Side-chain swaps in a nanobody against a Bacillota DUF2294 protein

The surface this nanobody covered was mostly a face of beta strands, with hydrophobic side chains in the middle and charged ones around the rim. It belongs to a DUF2294 domain-containing protein from a Bacillota bacterium, and the sequence used may be just one domain. All structures and binding outcomes here were computed, and none came from an assay.

Target sequence: MSAVARLQSHEKFDERARRKKQHELKIYIEKYFKEKLGKGVDHTRVTIWEDIIVIRGEGFLTEPERYLLKTLPGKDIVNAARMHVAKLHARDNVPYIEKLLSAKVIHQSFLVEAEQDFWMHVMVMDHPVTQDSPKTK

Starting nanobody: QVQLQESGGGLVQAGGSLRLSCKASGIGSSLDIMTWYRQAPGKERELVALILILGAPATVDSVKGRFTISRDNVQNTVYLEMNNLKPEDTAVYYCNAADSSTGAEYWGQGTQVTVSS

Computed backbone of the complex, before any changes:
Amino acid sequence: MSAVARLQSHEKFDERARRKKQHELKIYIEKYFKEKLGKGVDHTRVTIWEDIIVIRGEGFLTEPERYLLKTLPGKDIVNAARMHVAKLHARDNVPYIEKLLSAKVIHQSFLVEAEQDFWMHVMVMDHPVTQDSPKTK
Amino acid sequence: QVQLQESGGGLVQAGGSLRLSCKASGIGSSLDIMTWYRQAPGKERELVALILILGAPATVDSVKGRFTISRDNVQNTVYLEMNNLKPEDTAVYYCNAADSSTGAEYWGQGTQVTVSS
């Protein structure tokens, strides 16, 4: 078997590489939002669980958005706008994520909870990217 | 510590249905991502379905329309309703739960599903 064929059997990251990829993606996403929106989030967490990638951002609200959240129509507006922002982030950044992880996204889910000031982007990859496996626990 | 217990597996004829359950116990974590995986003999484990605590459920293409994931937040239980079962669905099904705010992840021990032709 050639070295190329062996690499195409979906090489999986060890724990150190997983943590490095998580950090690299965190920094990338924080820069993306600061550049596109002028305000980043207070805290970003990226977690890679085999074939699931989760990006969670907390503290995204701006002062105008906080003001709008004081009413039910305003709450609906902020949640809808931020859902659209999350989907634009995915359109812009999924290609980078796929390159970083050498895997393709086959499904995505989004959650925006403006009143709790967090959003979440969950991706399912076409294969596991880390070495974790189920064990008798 | 969180513990996950799957149930509802068994032997079923092709075209039949099963409902798997995964009950989470051991309060101390917010489990906001719940996932069903399966592993057939000689194959890699594959994700089948996931559900977010407040989000829409999702299934992979191979089971789309046949399997439905749902969640009961009062009972801390996740369900996988499997309809129109095929021999290719034969596998051990595993429940996974994760806390996105801490990065903690938990696995059940699995439940066998066998679909006879």

Numbering runs sequentially along each chain, without an antibody scheme. In the starting model, binder I33 and L52 covered the target's hydrophobic patch, which included V54, M120 and V122, while CDR3 lay over target W49. Binder D32 and R45 formed salt bridges with target R56 and E50, respectively. Each trial made its swaps in the incumbent, the best nanobody so far, and was compared with it.

Trial 1 swapped G to N at position 103 in CDR3, which was expected to reduce affinity sharply. The glycine had only grazed target R45, T47 and W49, and the variant could not be placed reliably. The loop may need glycine's small size or backbone freedom there.

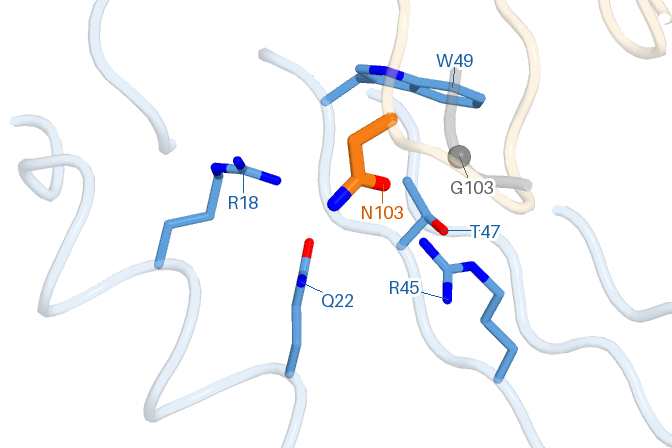
G to N at position 103 near target R45, T47 and W49, with the old side chain gray, the new one orange and target residues blue. Here and below, any dashes link polar atoms that lie close in one sampled model; the discussion ignores those that don't recur across predictions.

Trial 2 combined I to R at position 33 in CDR1 with D to V at position 99 in CDR3. The pair was expected to reduce affinity greatly. Binder I33 had rested against target W49, V54 and M120, whereas D99 only brushed W49. Burying a charge in that greasy patch is a plausible problem, but no trustworthy pose emerged and the swaps were not separated.

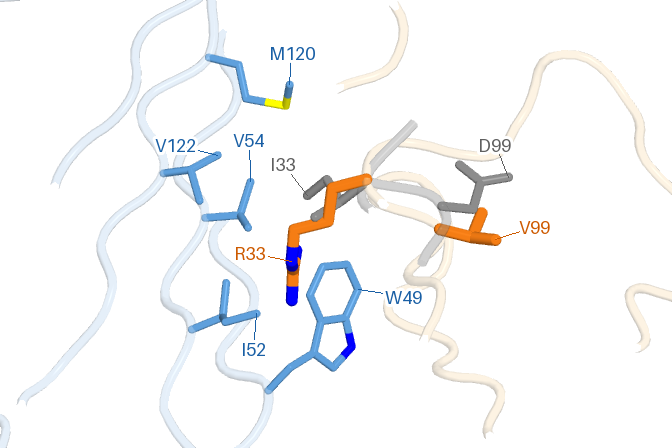
I to R at position 33 and D to V at position 99, overlaid on the earlier pose near target W49, V54 and M120.

In trial 3, A to V at position 58 in CDR2 and G to P at position 103 were together expected to reduce affinity. The alanine had touched target H107, and the variant's placement was uncertain. Proline restricts the backbone, so it may have denied CDR3 a shape that glycine allowed, although the valine could also have contributed.

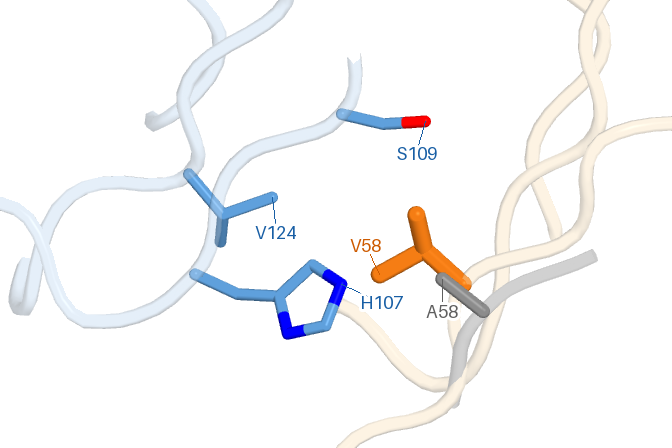
A to V at position 58, with target H107, S109 and V124.

Trial 4 paired A to V at position 58 with S to G at position 100 in CDR3, and a large reduction in affinity was expected. The serine had hydrogen-bonded to target R56. Glycine has no side chain to offer any contact in exchange and can loosen a loop, but without a dependable model neither swap could be singled out.

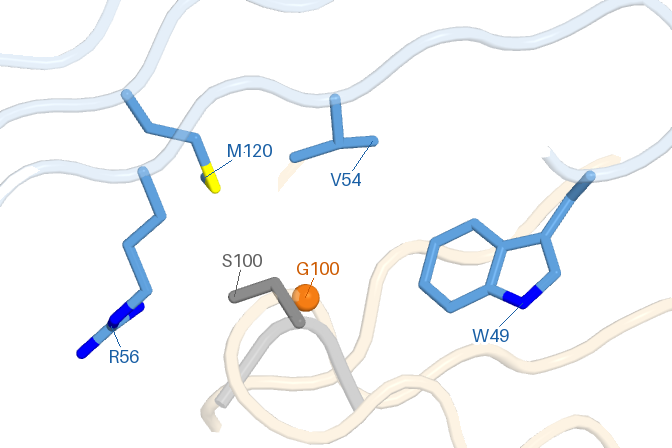
S to G at position 100, overlaid on the earlier pose beside target W49, V54, R56 and M120.

Trial 5 tried L to V at position 50 in CDR2 with S to T at position 101 in CDR3. These were expected to reduce affinity substantially. Binder L50 had lightly touched target H107, V122 and V124, while S101 bonded through its backbone to target R45 and leaned on R56. Both swaps add branching next to the backbone, which might disturb the local shape. No convincing pose was available to check this.

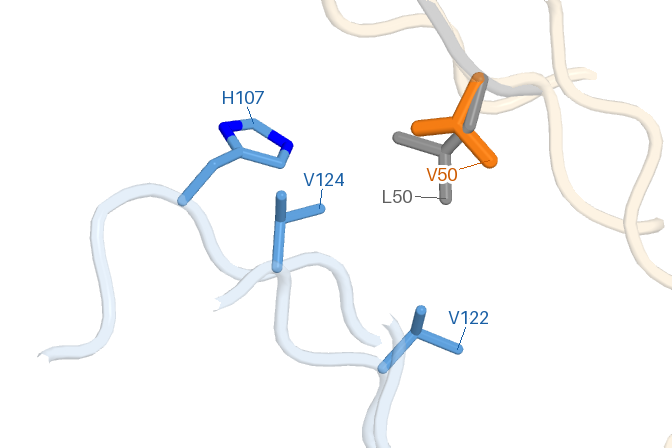
L to V at position 50, overlaid on the earlier pose near target H107, V122 and V124.

For trial 6, the swaps were L to M at position 50 and D to S at position 99, and they were expected to reduce affinity steeply. Both original residues had made only slight contact with the target, and the variant found no clear placement. The contacts did not explain so large a loss.

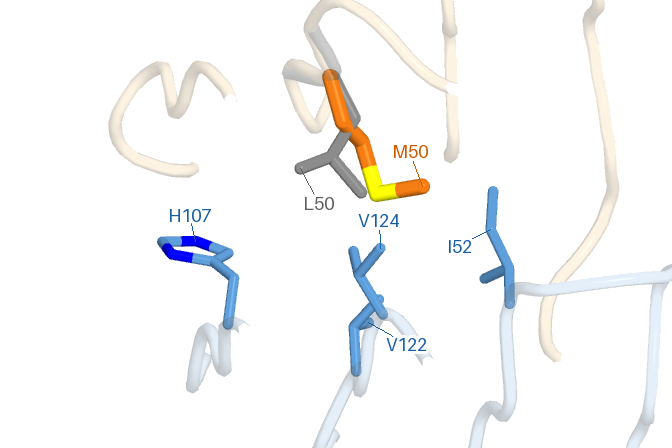
L to M at position 50, overlaid on the earlier pose near target I52, H107, V122 and V124.

Trial 7 brought A to Y at position 58 together with E to A at position 105 in CDR3, a combination expected to enhance affinity greatly. The tyrosine kept alanine's contact with target H107 and also reached V124. A105 still lay against target W49, now without a charge beside the ring. Binder L50 also took over from L47 in contacting target I52. Broader aromatic coverage and a less polar neighbor for the tryptophan could both have helped, so the credit belonged to the pair. This became the incumbent.

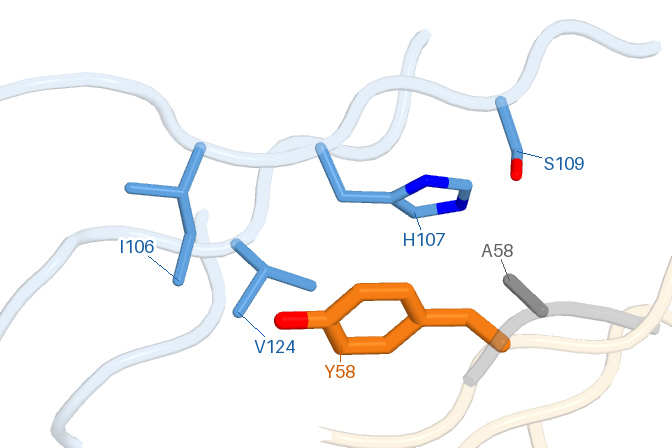
A to Y at position 58, with target I106, H107, S109 and V124.

Trial 8 made D to N at position 32 in CDR1 and L to V at position 50, with affinity expected to be much reduced. In the incumbent, D32 formed a salt bridge with target R56 and touched M120, and L50 sat against target I52. Asparagine lacks the charge and valine has less reach. Either could have mattered, and the resulting pose was too uncertain to tell.

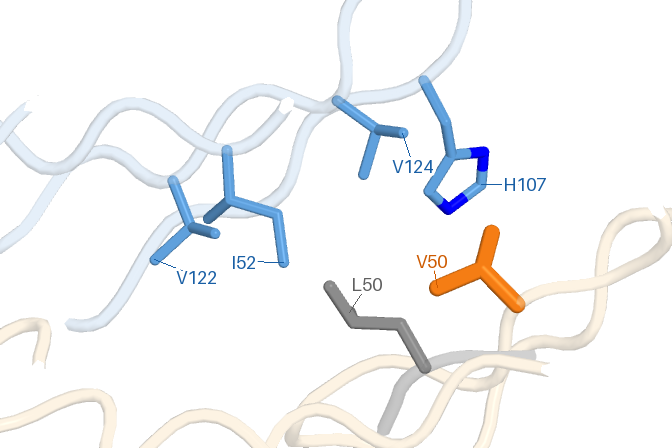
L to V at position 50, with target I52, H107, V122 and V124.

Trial 9 took Y back to A at position 58 and swapped S to L at position 101. This was expected to reduce affinity markedly. The alanine lost target H107 and V124 and merely skimmed S109. The leucine still met target R56, but the backbone hydrogen bonds from binder positions 101 and 102 to target R45 disappeared. So did the salt bridge from binder E44 to target K12, and L47 replaced L50 against target I52. With losses at both swapped sites, the trial did not isolate tyrosine's worth.

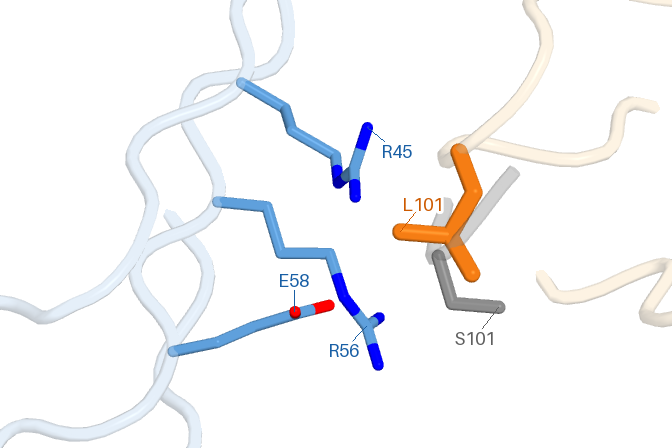
S to L at position 101, with target R45, R56 and E58.

The single swap in trial 10, L to Q at position 50, was expected to reduce affinity severely. Leucine had nestled against target I52, and the glutamine variant gave no credible pose. A polar amide probably suits that hydrophobic spot poorly. Since the variants carrying valine or methionine had also lost, leucine's shape may matter too.

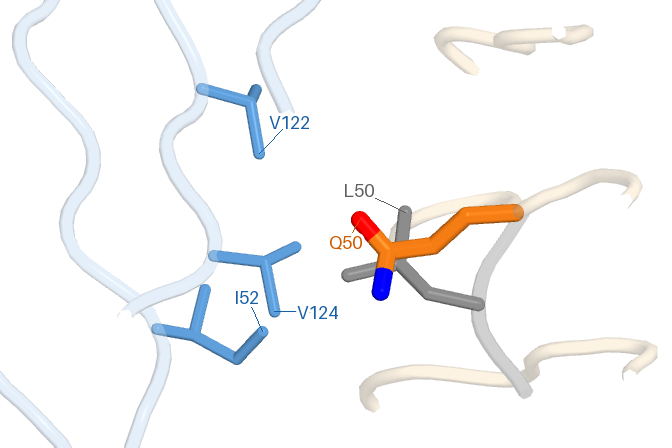
L to Q at position 50, with target I52, V122 and V124.

Trial 11 joined T to I at position 35 in CDR1 with D to T at position 99, and was expected to reduce affinity. Isoleucine touched target I52 just as threonine had, while T99 had no consistent target contact. The nanobody shifted, pulling its I33 off target V54 and M120 and breaking the bridge between its E44 and target K12. Extra bulk at position 35 may have pushed it aside, though the other swap could share the blame.

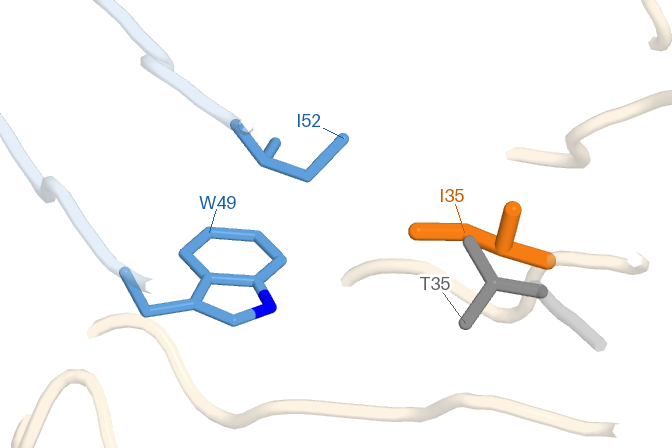
T to I at position 35, with target W49 and I52.

In trial 12, I to S at position 33 and L to Q at position 54 in CDR2 were expected to reduce affinity heavily. Binder I33 had covered target W49, V54 and M120, and L54 had met target L111. Both swaps put polar groups where hydrophobic contacts had been, a likely cause, although the variant could not be positioned with any certainty.

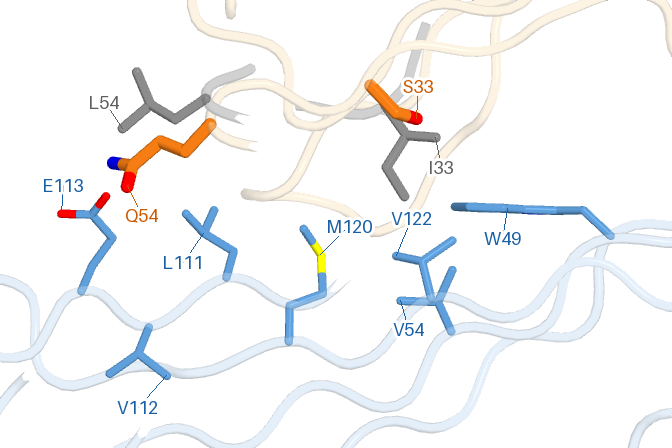
I to S at position 33 and L to Q at position 54, overlaid on the earlier pose near target W49, V54, L111 and M120.

Trial 13 combined Y to A at position 58 with S to L at position 100. A far-reaching reduction in affinity was expected. The swaps removed the ring that met target H107 and V124 and the hydroxyl that bonded to R56. No reliable pose showed leucine making up for either, and its own effect stayed unresolved.

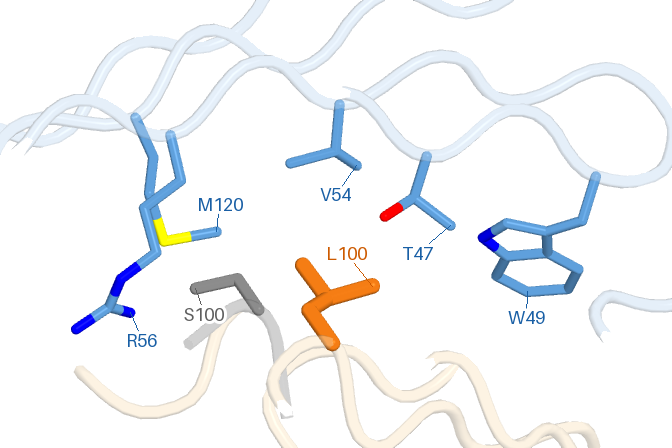
S to L at position 100, with target T47, W49, V54, R56 and M120.

Trial 14 swapped only S to E at position 100, which was expected to reduce affinity drastically. Glutamate might seem a natural partner for target R56, serine's hydrogen-bond partner, but the complex could not be modelled convincingly. Binder D32 already paired with that arginine, so a second acid may have been unwelcome.

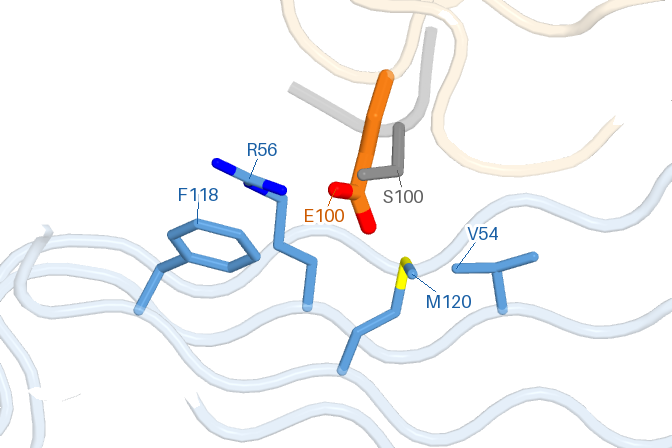
S to E at position 100, overlaid on the earlier pose near target V54, R56, F118 and M120.

Trial 15 swapped S to K at position 100, and this was expected to enhance affinity. Lysine gave up the hydrogen bond to target R56 and lay against F118 instead. Binder I33 gained target V122, and binder Y37 gained E50 and I52, while the contacts from binder L50 to target I52 and binder S101 to target R56 were lost. A long, positive side chain may suit an aromatic ring with target E58 and E113 nearby, which would fit glutamate's opposite result, though lysine showed no salt bridge. The swap was kept.

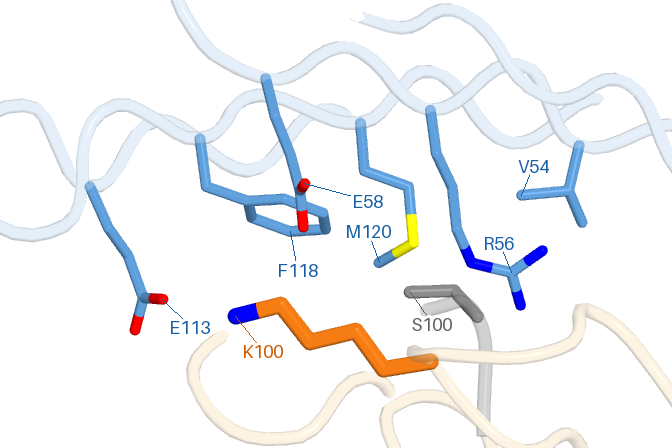
S to K at position 100, with target R56, E58, E113, F118 and M120.

The best design overall carried A to Y at position 58, S to K at position 100 and E to A at position 105. It was expected to enhance affinity greatly over the start, with moderate confidence in the modelled interface.

Final nanobody: QVQLQESGGGLVQAGGSLRLSCKASGIGSSLDIMTWYRQAPGKERELVALILILGAPYTVDSVKGRFTISRDNVQNTVYLEMNNLKPEDTAVYYCNAADKSTGAAYWGQGTQVTVSS

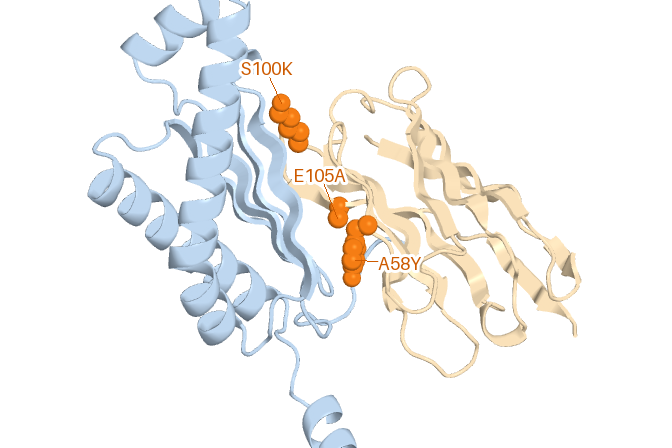
The final complex, with the target pale blue, the binder pale orange and the side chains that differ from the start as orange spheres.

For this target, the predictions favored hydrophobic binder residues across the strands: I33 and L52 over target M120 and V122, L54 against target L111, and leucine retained at position 50. They favored binder Y58 over target H107 and V124 together with A105 beside target W49, plus K100 against target F118. Binder S101 and G103 supplied backbone hydrogen bonds to target R45 and T47. Around the rim, binder D32, E44 and R45 kept salt bridges to target R56, K12 and E50, respectively.

The clearest things to avoid, each tested alone, were glutamine at binder position 50, glutamate at 100 and asparagine at 103. With less certainty, because they came in pairs, the predictions also disfavored polar or charged residues at 33 and 54, extra bulk at 35, and replacing D32, D99 or S101.